Designing a nanobody against a bacterial DUF721 protein

The target is a bacterial DUF721 domain-containing protein: MSNKARSGRFRTLGEAAKNLLDARLGSKLKDYEAVQAWPDAAGPKIASRCVALGIKSDILYVTVPTKVWFTELKALKKKLILNVNQRVGREVIKDIKFITGSSKRKQ

The starting nanobody, numbered sequentially along its chain: DVQLQESGGGLVQAGGSLRLSCAASGSKLGKYFVGWWRQAPGKEREFVARIDSEGSILLADSVKGRFTISIDSAENTLALQMNRLKPEDTAVYYCFAVNGGSYWGQGTQVTVSS

Backbone model:
Amino acid sequence: MSNKARSGRFRTLGEAAKNLLDARLGSKLKDYEAVQAWPDAAGPKIASRCVALGIKSDILYVTVPTKVWFTELKALKKKLILNVNQRVGREVIKDIKFITGSSKRKQ
Amino acid sequence: DVQLQESGGGLVQAGGSLRLSCAASGSKLGKYFVGWWRQAPGKEREFVARIDSEGSILLADSVKGRFTISIDSAENTLALQMNRLKPEDTAVYYCFAVNGGSYWGQGTQVTVSS
Repeated sequence: MSNKARSGRFRTLGEAAKNLLDARLGSKLKDYEAVQAWPDAAGPKIASRCVALGIKSDILYVTVPTKVWFTELKALKKKLILNVNQRVGREVIKDIKFITGSSKRKQ
Repeated sequence: DVQLQESGGGLVQAGGSLRLSCAASGSKLGKYFVGWWRQAPGKEREFVARIDSEGSILLADSVKGRFTISIDSAENTLALQMNRLKPEDTAVYYCFAVNGGSYWGQGTQVTVSS
């Protein structure tokens, strides 16, 4: 008799093992996976100008070079979140924060 | 809150080197995504380099093999070593730090003469 292959328990055991692994690796792996997924999730035009910095509190931080880029990417935010999570294969981000440059410099 | 101050800019001949420094106060840089961007007259701001929270480095393609980014945790400073400088590297260089909010230095001018 398989001690691990009962149909219901085998599937539950696999889920339990995955959950334990995710808990032990979760925050480190989420950061790496999201940043690595960004270029493909966003496409080459966006990724060449807008760079993923990493995740904090389930938010992906992405630099944008101008206010025009900010406005365009804001309109695509839901799609970009979906694309990142789909490339990773699970929900690793809940939001994206686009970081624009400040014009607070003294003249 | 973190305050950032760049230094080390100047005039250098093409092929030369410069090292930029960004001193941080008010908070430890290790709490932030930290990096550099630059802006030349009449151009968009351009990403140069960053260190993520795990210490991983990303460089823009235009500076790969020429620039190196590093953090000195003891001094709480971010550095950008720029080698084999080209006239197209001429810009104001800004350090940045991001964690929830975003913080920027005042910038330091780098001018590369041909």

All structures and outcomes here are computed predictions, not laboratory measurements.

The first trial is F33G. In the starting design, our initial template, Phe33 of CDR1 lies against the target's Leu53, Gly54, Lys56 and Tyr61. Predicted affinity decreases sharply, and the variant has no reliable docked position. Glycine has no side chain to cover this patch, which suggests that the ring is an anchor.

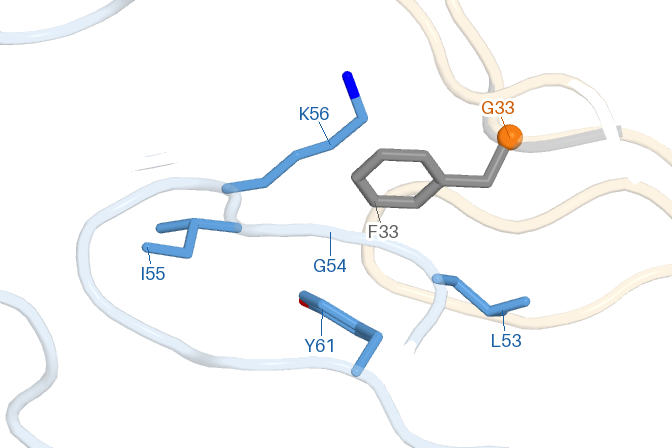
F33G overlaid on the template near target Leu53, Gly54, Lys56 and Tyr61, with the old side chain gray, the new residue orange and the target blue. These views use one predicted model apiece and draw its polar contacts as dashes; the text counts only contacts that most of the models share.

Next comes F33V+G100K+S102N. Besides Phe33, this replaces two CDR3 residues: Gly100, whose backbone hydrogen-bonds to target Tyr61, and Ser102, which grazes target Ile99. The combination is expected to hurt badly, and again no convincing complex forms. Losing the ring is a plausible cause, but the substitutions cannot be judged separately here.

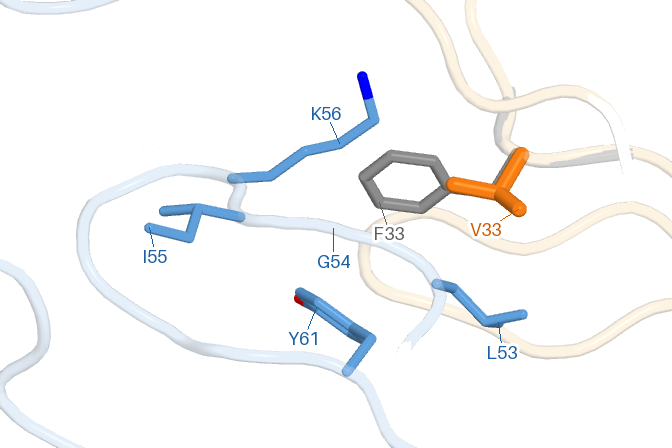
F33V overlaid on the template beside target Leu53, Gly54, Lys56 and Tyr61.

K31M replaces a CDR1 lysine that just brushes target Lys56. The predicted effect is positive, and this becomes the template. Met31 makes no lasting contact itself, but the nanobody shifts: its Tyr32 settles against target Lys56 and Tyr61, and its Phe47 reaches target Leu53, while Phe33, Val98 and Asn99 give up some contact. Removing a positive charge near Lys56 may allow the new fit.

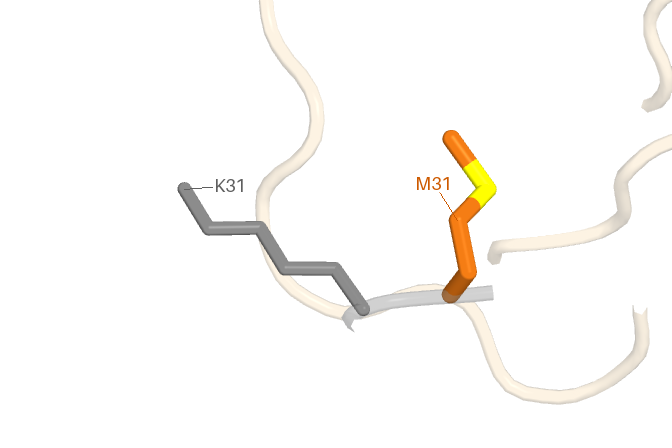
K31M with the two designs overlaid and no target residue close enough to draw.

Y32T tests that CDR1 tyrosine resting on target Lys56 and Tyr61. It is predicted to diminish binding, so Tyr32 stays. Threonine keeps no steady hold on the target, probably because it is too short to span the lysine's hydrocarbon stem and the neighboring ring.

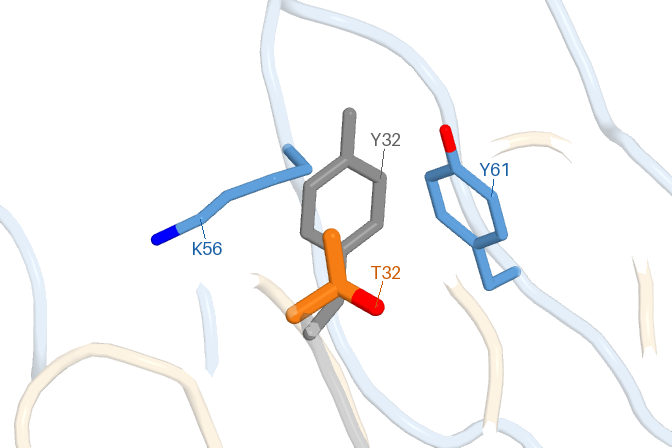
Y32T with target Lys56 and Tyr61.

In S53D+E54T+S102E, the CDR2 residues Ser53 and Glu54 start with only glancing contacts, the first with target Lys56 and the second with target Ser27 and Lys28. The binder's Ser102 by now sits against target Ile99. Predicted affinity increases, and all three substitutions enter the template. Asp53 forms a salt bridge with Lys56, while Thr54 only skims Lys28. Glu102 keeps the Ile99 contact and hydrogen-bonds to the backbone of target Thr100 and Gly101. Either new carboxylate could contribute, but this trial cannot divide the credit.

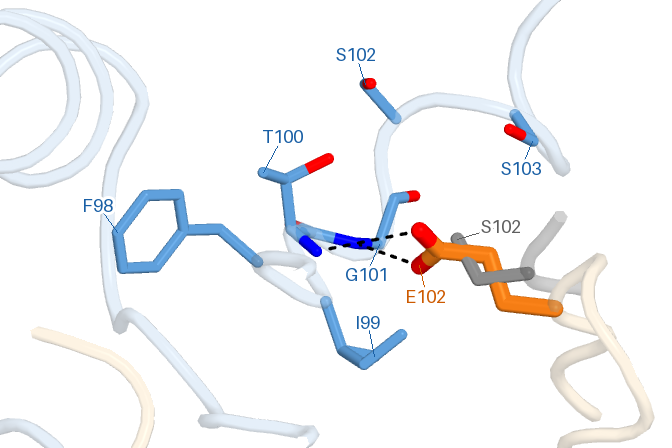
S102E beside the target stretch from Phe98 to Ser103.

E102Y swaps the binder's glutamate, with its bonds to the target backbone, for an aromatic residue. The variant is inferior by the score and is dropped. Tyrosine lies along target Ile99, Thr100 and Gly101 but makes none of those hydrogen bonds. This loop seems to reward an acceptor for its backbone NH groups more than a broad surface.

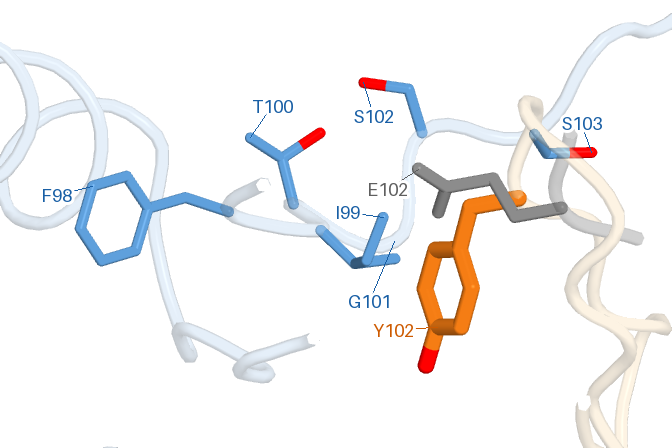
E102Y with target Ile99, Thr100, Gly101 and their neighbors.

Y32E+F33L+G101P changes both CDR1 rings, which together cover target Leu53, Gly54, Lys56 and Tyr61, plus a CDR3 glycine at the fringe of target Lys97. The predicted effect is strongly negative, with no dependable binding position, and the template stands. Losing both rings could be enough, though proline may also distort CDR3.

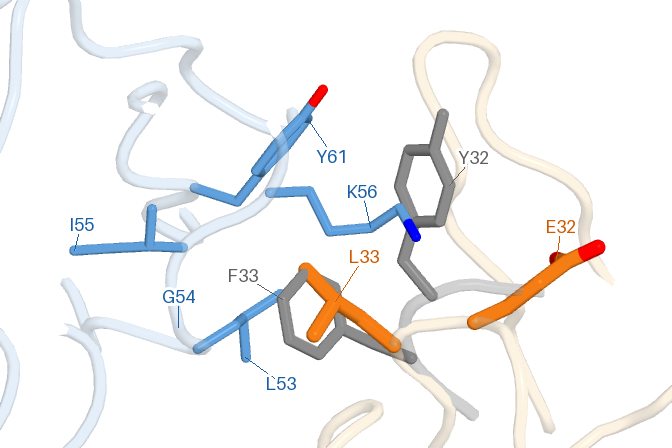
Y32E and F33L near target Leu53, Gly54, Lys56 and Tyr61.

D52S alters a CDR2 aspartate that sits close to another negative charge, target Asp31. It is predicted to boost binding and is carried forward. Ser52 hydrogen-bonds to Asp31, the binder's Thr54 now does too, and its Leu58 meets target Val35. Trading repulsion for a hydrogen-bond donor likely lets CDR2 settle against this helix.

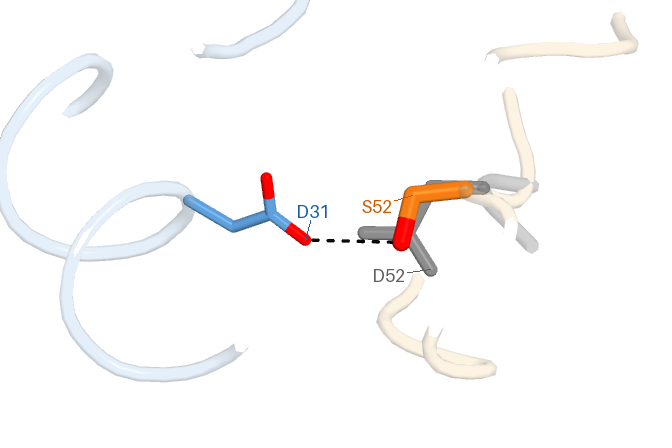
D52S and target Asp31.

F96G removes a ring at the base of CDR3 that, in the current template, makes only marginal contact with target Leu53. This is expected to help, and Gly96 joins the template. The glycine has no steady contact, but the binder's framework engages further: Trp37 reaches target Leu53 and hydrogen-bonds to target Thr63, which Phe47 also touches. The binder's Arg45 loses a bond to the backbone of target Pro65. The ring may have been standing in the framework's way.

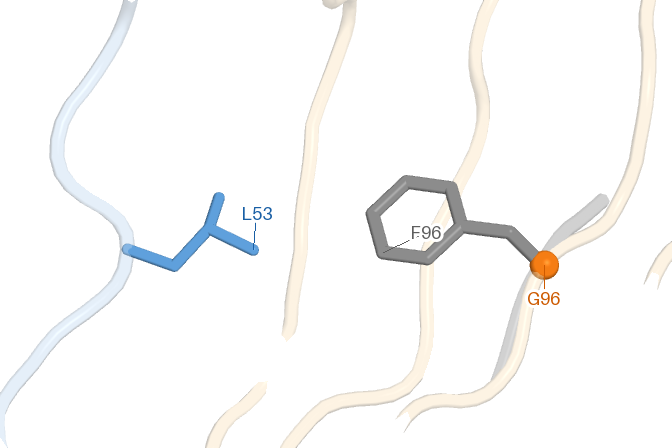
F96G near target Leu53.

V98A trims a CDR3 valine nestled against target Tyr61 and Ile99. Predicted affinity decreases steeply, so valine is kept. Alanine still touches both residues, and hydrogen bonds even appear nearby, so the contacts do not explain the loss. Perhaps the branched side chain fills the space more snugly.

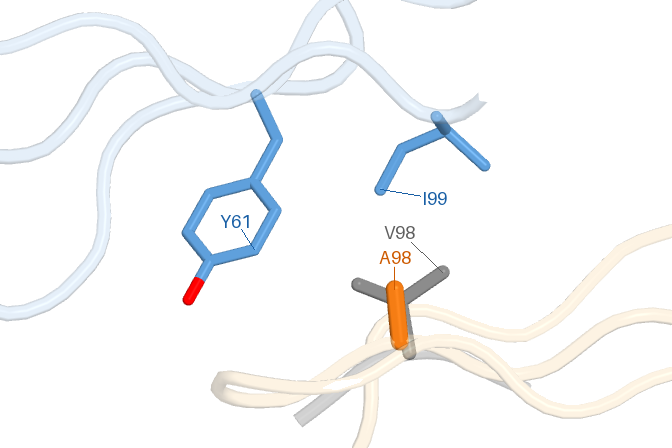
V98A with target Tyr61 and Ile99.

R50N+S52N+G100P touches two loops. In CDR2, Arg50 lies along target Leu53 and hydrogen-bonds to its backbone, while Ser52 bonds to target Asp31. In CDR3, Gly100 is now only loosely in touch with target Tyr61 and Lys97. The set is far inferior by the score and is discarded. Asn50 still touches Leu53 but loses the bond, Asn52 keeps the link to Asp31, and Pro100 makes a backbone bond to Lys97. The binder's Tyr32 also leaves its patch, and its Ser56 lets go of Asp31. No single substitution can be blamed.

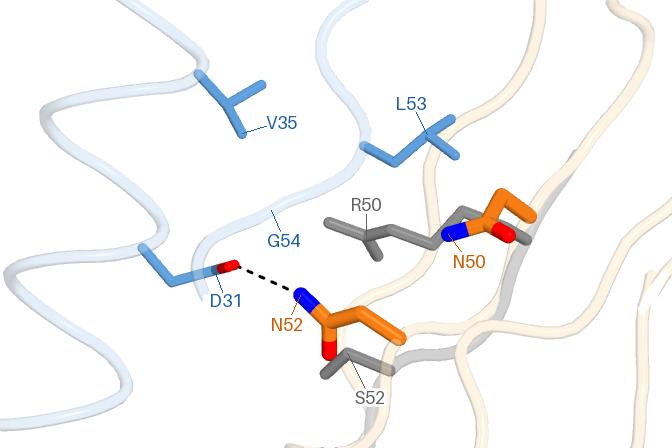
R50N and S52N near target Asp31, Val35, Leu53 and Gly54.

E102N replaces the CDR3 glutamate, which at this stage touches target Ile99 and bonds to the backbone of target Thr100, Gly101 and Ser102. It is expected to hurt a great deal, and Glu102 remains. Asparagine retains only the Ile99 contact. The nanobody shifts, pulling its Tyr32 off the target and breaking its Trp37 bond to target Thr63. With the tyrosine result, this suggests that glutamate's reach and charge suit the loop.

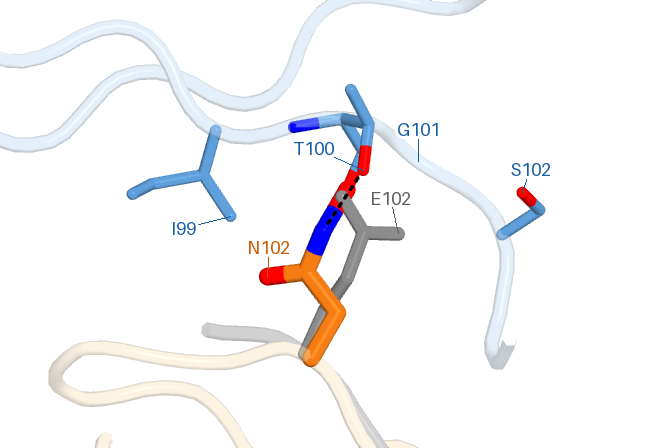
E102N with the two designs overlaid beside target Ile99, Thr100, Gly101 and Ser102.

G100K, now on its own, puts a long, positive side chain where CDR3 grazes target Tyr61 and Lys97. The predicted effect is heavily negative, and glycine stays. Lys100 makes a backbone bond to Lys97, and the binder's Arg50 gains a salt bridge to target Asp31, but its Tyr32 and Ser52 lose their contacts. Both lysine and proline appear here only in poorer variants, so the loop may need glycine's small size and flexibility.

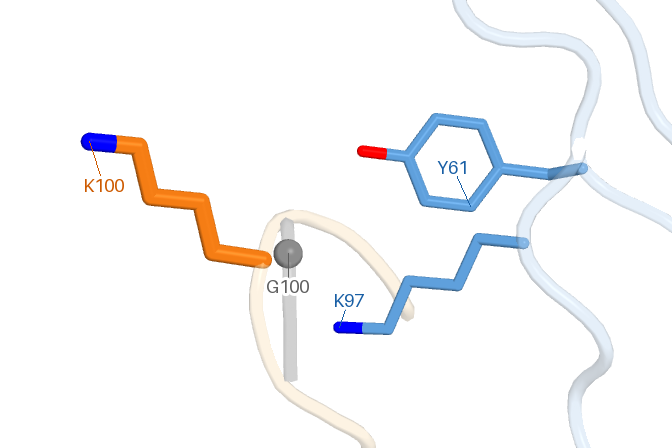
G100K with target Tyr61 and Lys97.

D53T exchanges the CDR2 aspartate paired with target Lys56 for a neutral residue. Predicted affinity decreases, and the template is unchanged. Thr53 has no stable contact, and the binder's Tyr32 and Ser52 again lose their partners, despite small gains elsewhere. The salt bridge probably helps hold CDR1 and CDR2 in place.

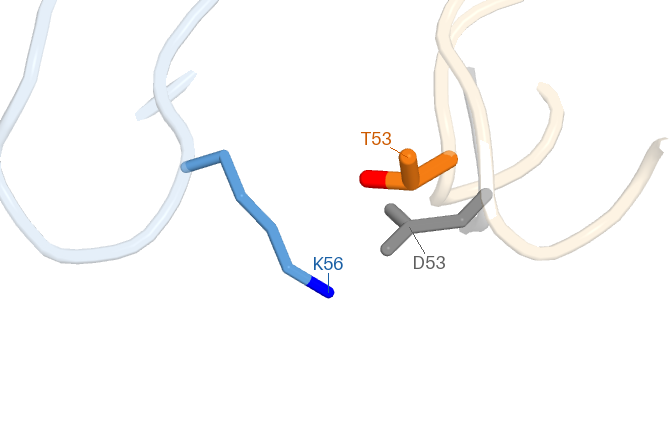
D53T and target Lys56.

L58W enlarges the CDR2 leucine that leans on target Val35. It is predicted to diminish binding substantially and is not kept. Tryptophan still touches Val35, but the binder's Ser52 and Ser56 lose their bonds to target Asp31, and its Arg45 loses one to the backbone of target Val64. The larger ring likely wedges the surfaces apart.

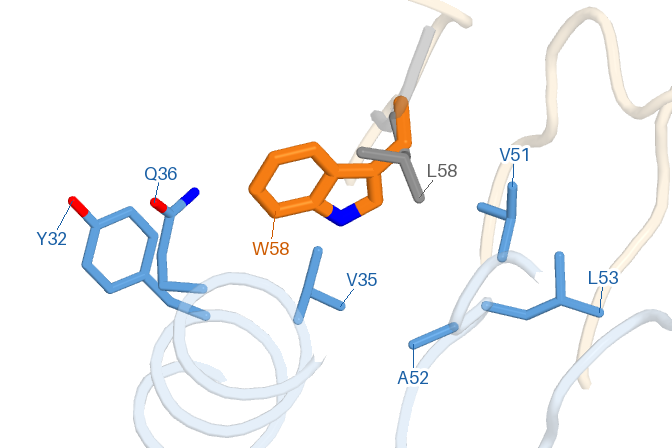
L58W among target Tyr32, Val35, Gln36 and Leu53.

R50Y replaces the CDR2 arginine that both contacts target Leu53 and bonds to its backbone. Predicted affinity decreases drastically, with no credible docked arrangement, so arginine stays. Taken with the asparagine variant, this hints that the site needs a long, flexible hydrogen-bond donor.

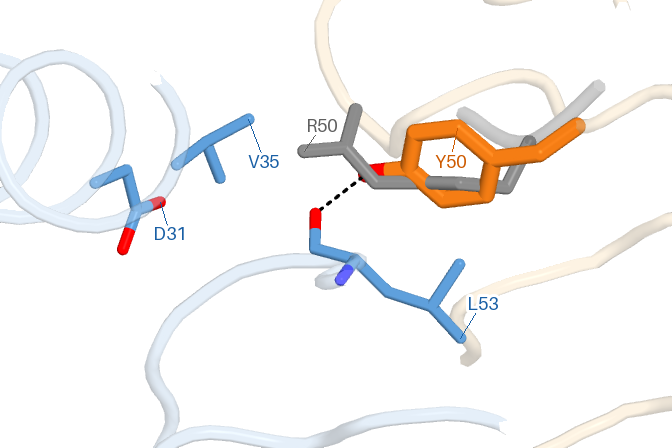
R50Y near target Asp31, Val35 and Leu53.

The best design overall carries K31M+D52S+S53D+E54T+F96G+S102E. It is far superior to the start by the score, and its interface is predicted with confidence.

Its sequence is: DVQLQESGGGLVQAGGSLRLSCAASGSKLGMYFVGWWRQAPGKEREFVARISDTGSILLADSVKGRFTISIDSAENTLALQMNRLKPEDTAVYYCGAVNGGEYWGQGTQVTVSS

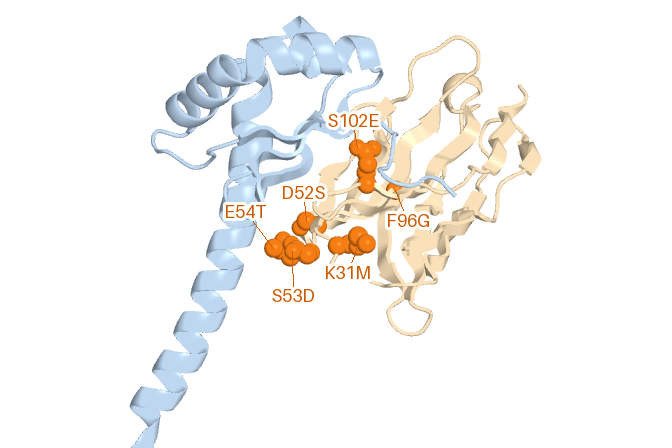
The final complex, with the target pale blue, the binder pale orange and side chains that differ from the start as orange spheres.

The predictions favor a binder that covers the target's strands around Leu53, Lys56, Tyr61 and Ile99 with aromatic rings at positions 32 and 33 and a valine at 98. They also favor well-matched polar partners: Arg50 for the backbone of target Leu53, Asp53 for target Lys56, and Glu102 for the backbone of target Thr100 through Ser102. At the target's Asp31 helix, small hydroxyl side chains at binder positions 52, 54 and 56 supply hydrogen bonds, and a moderate-sized Leu58 fits against target Val35.

Glycine is favored at binder position 100, and also at 96, where it appears to make room for framework Trp37 and Phe47 to meet target Thr63. Framework Glu44 and Arg45, never varied, complete the modelled interface at target Arg49 and the backbone of target Val64. The predictions disfavor like charges beside target Asp31 and probably Lys56, smaller side chains at binder positions 32, 33 and 98, and added bulk at 58 or 100.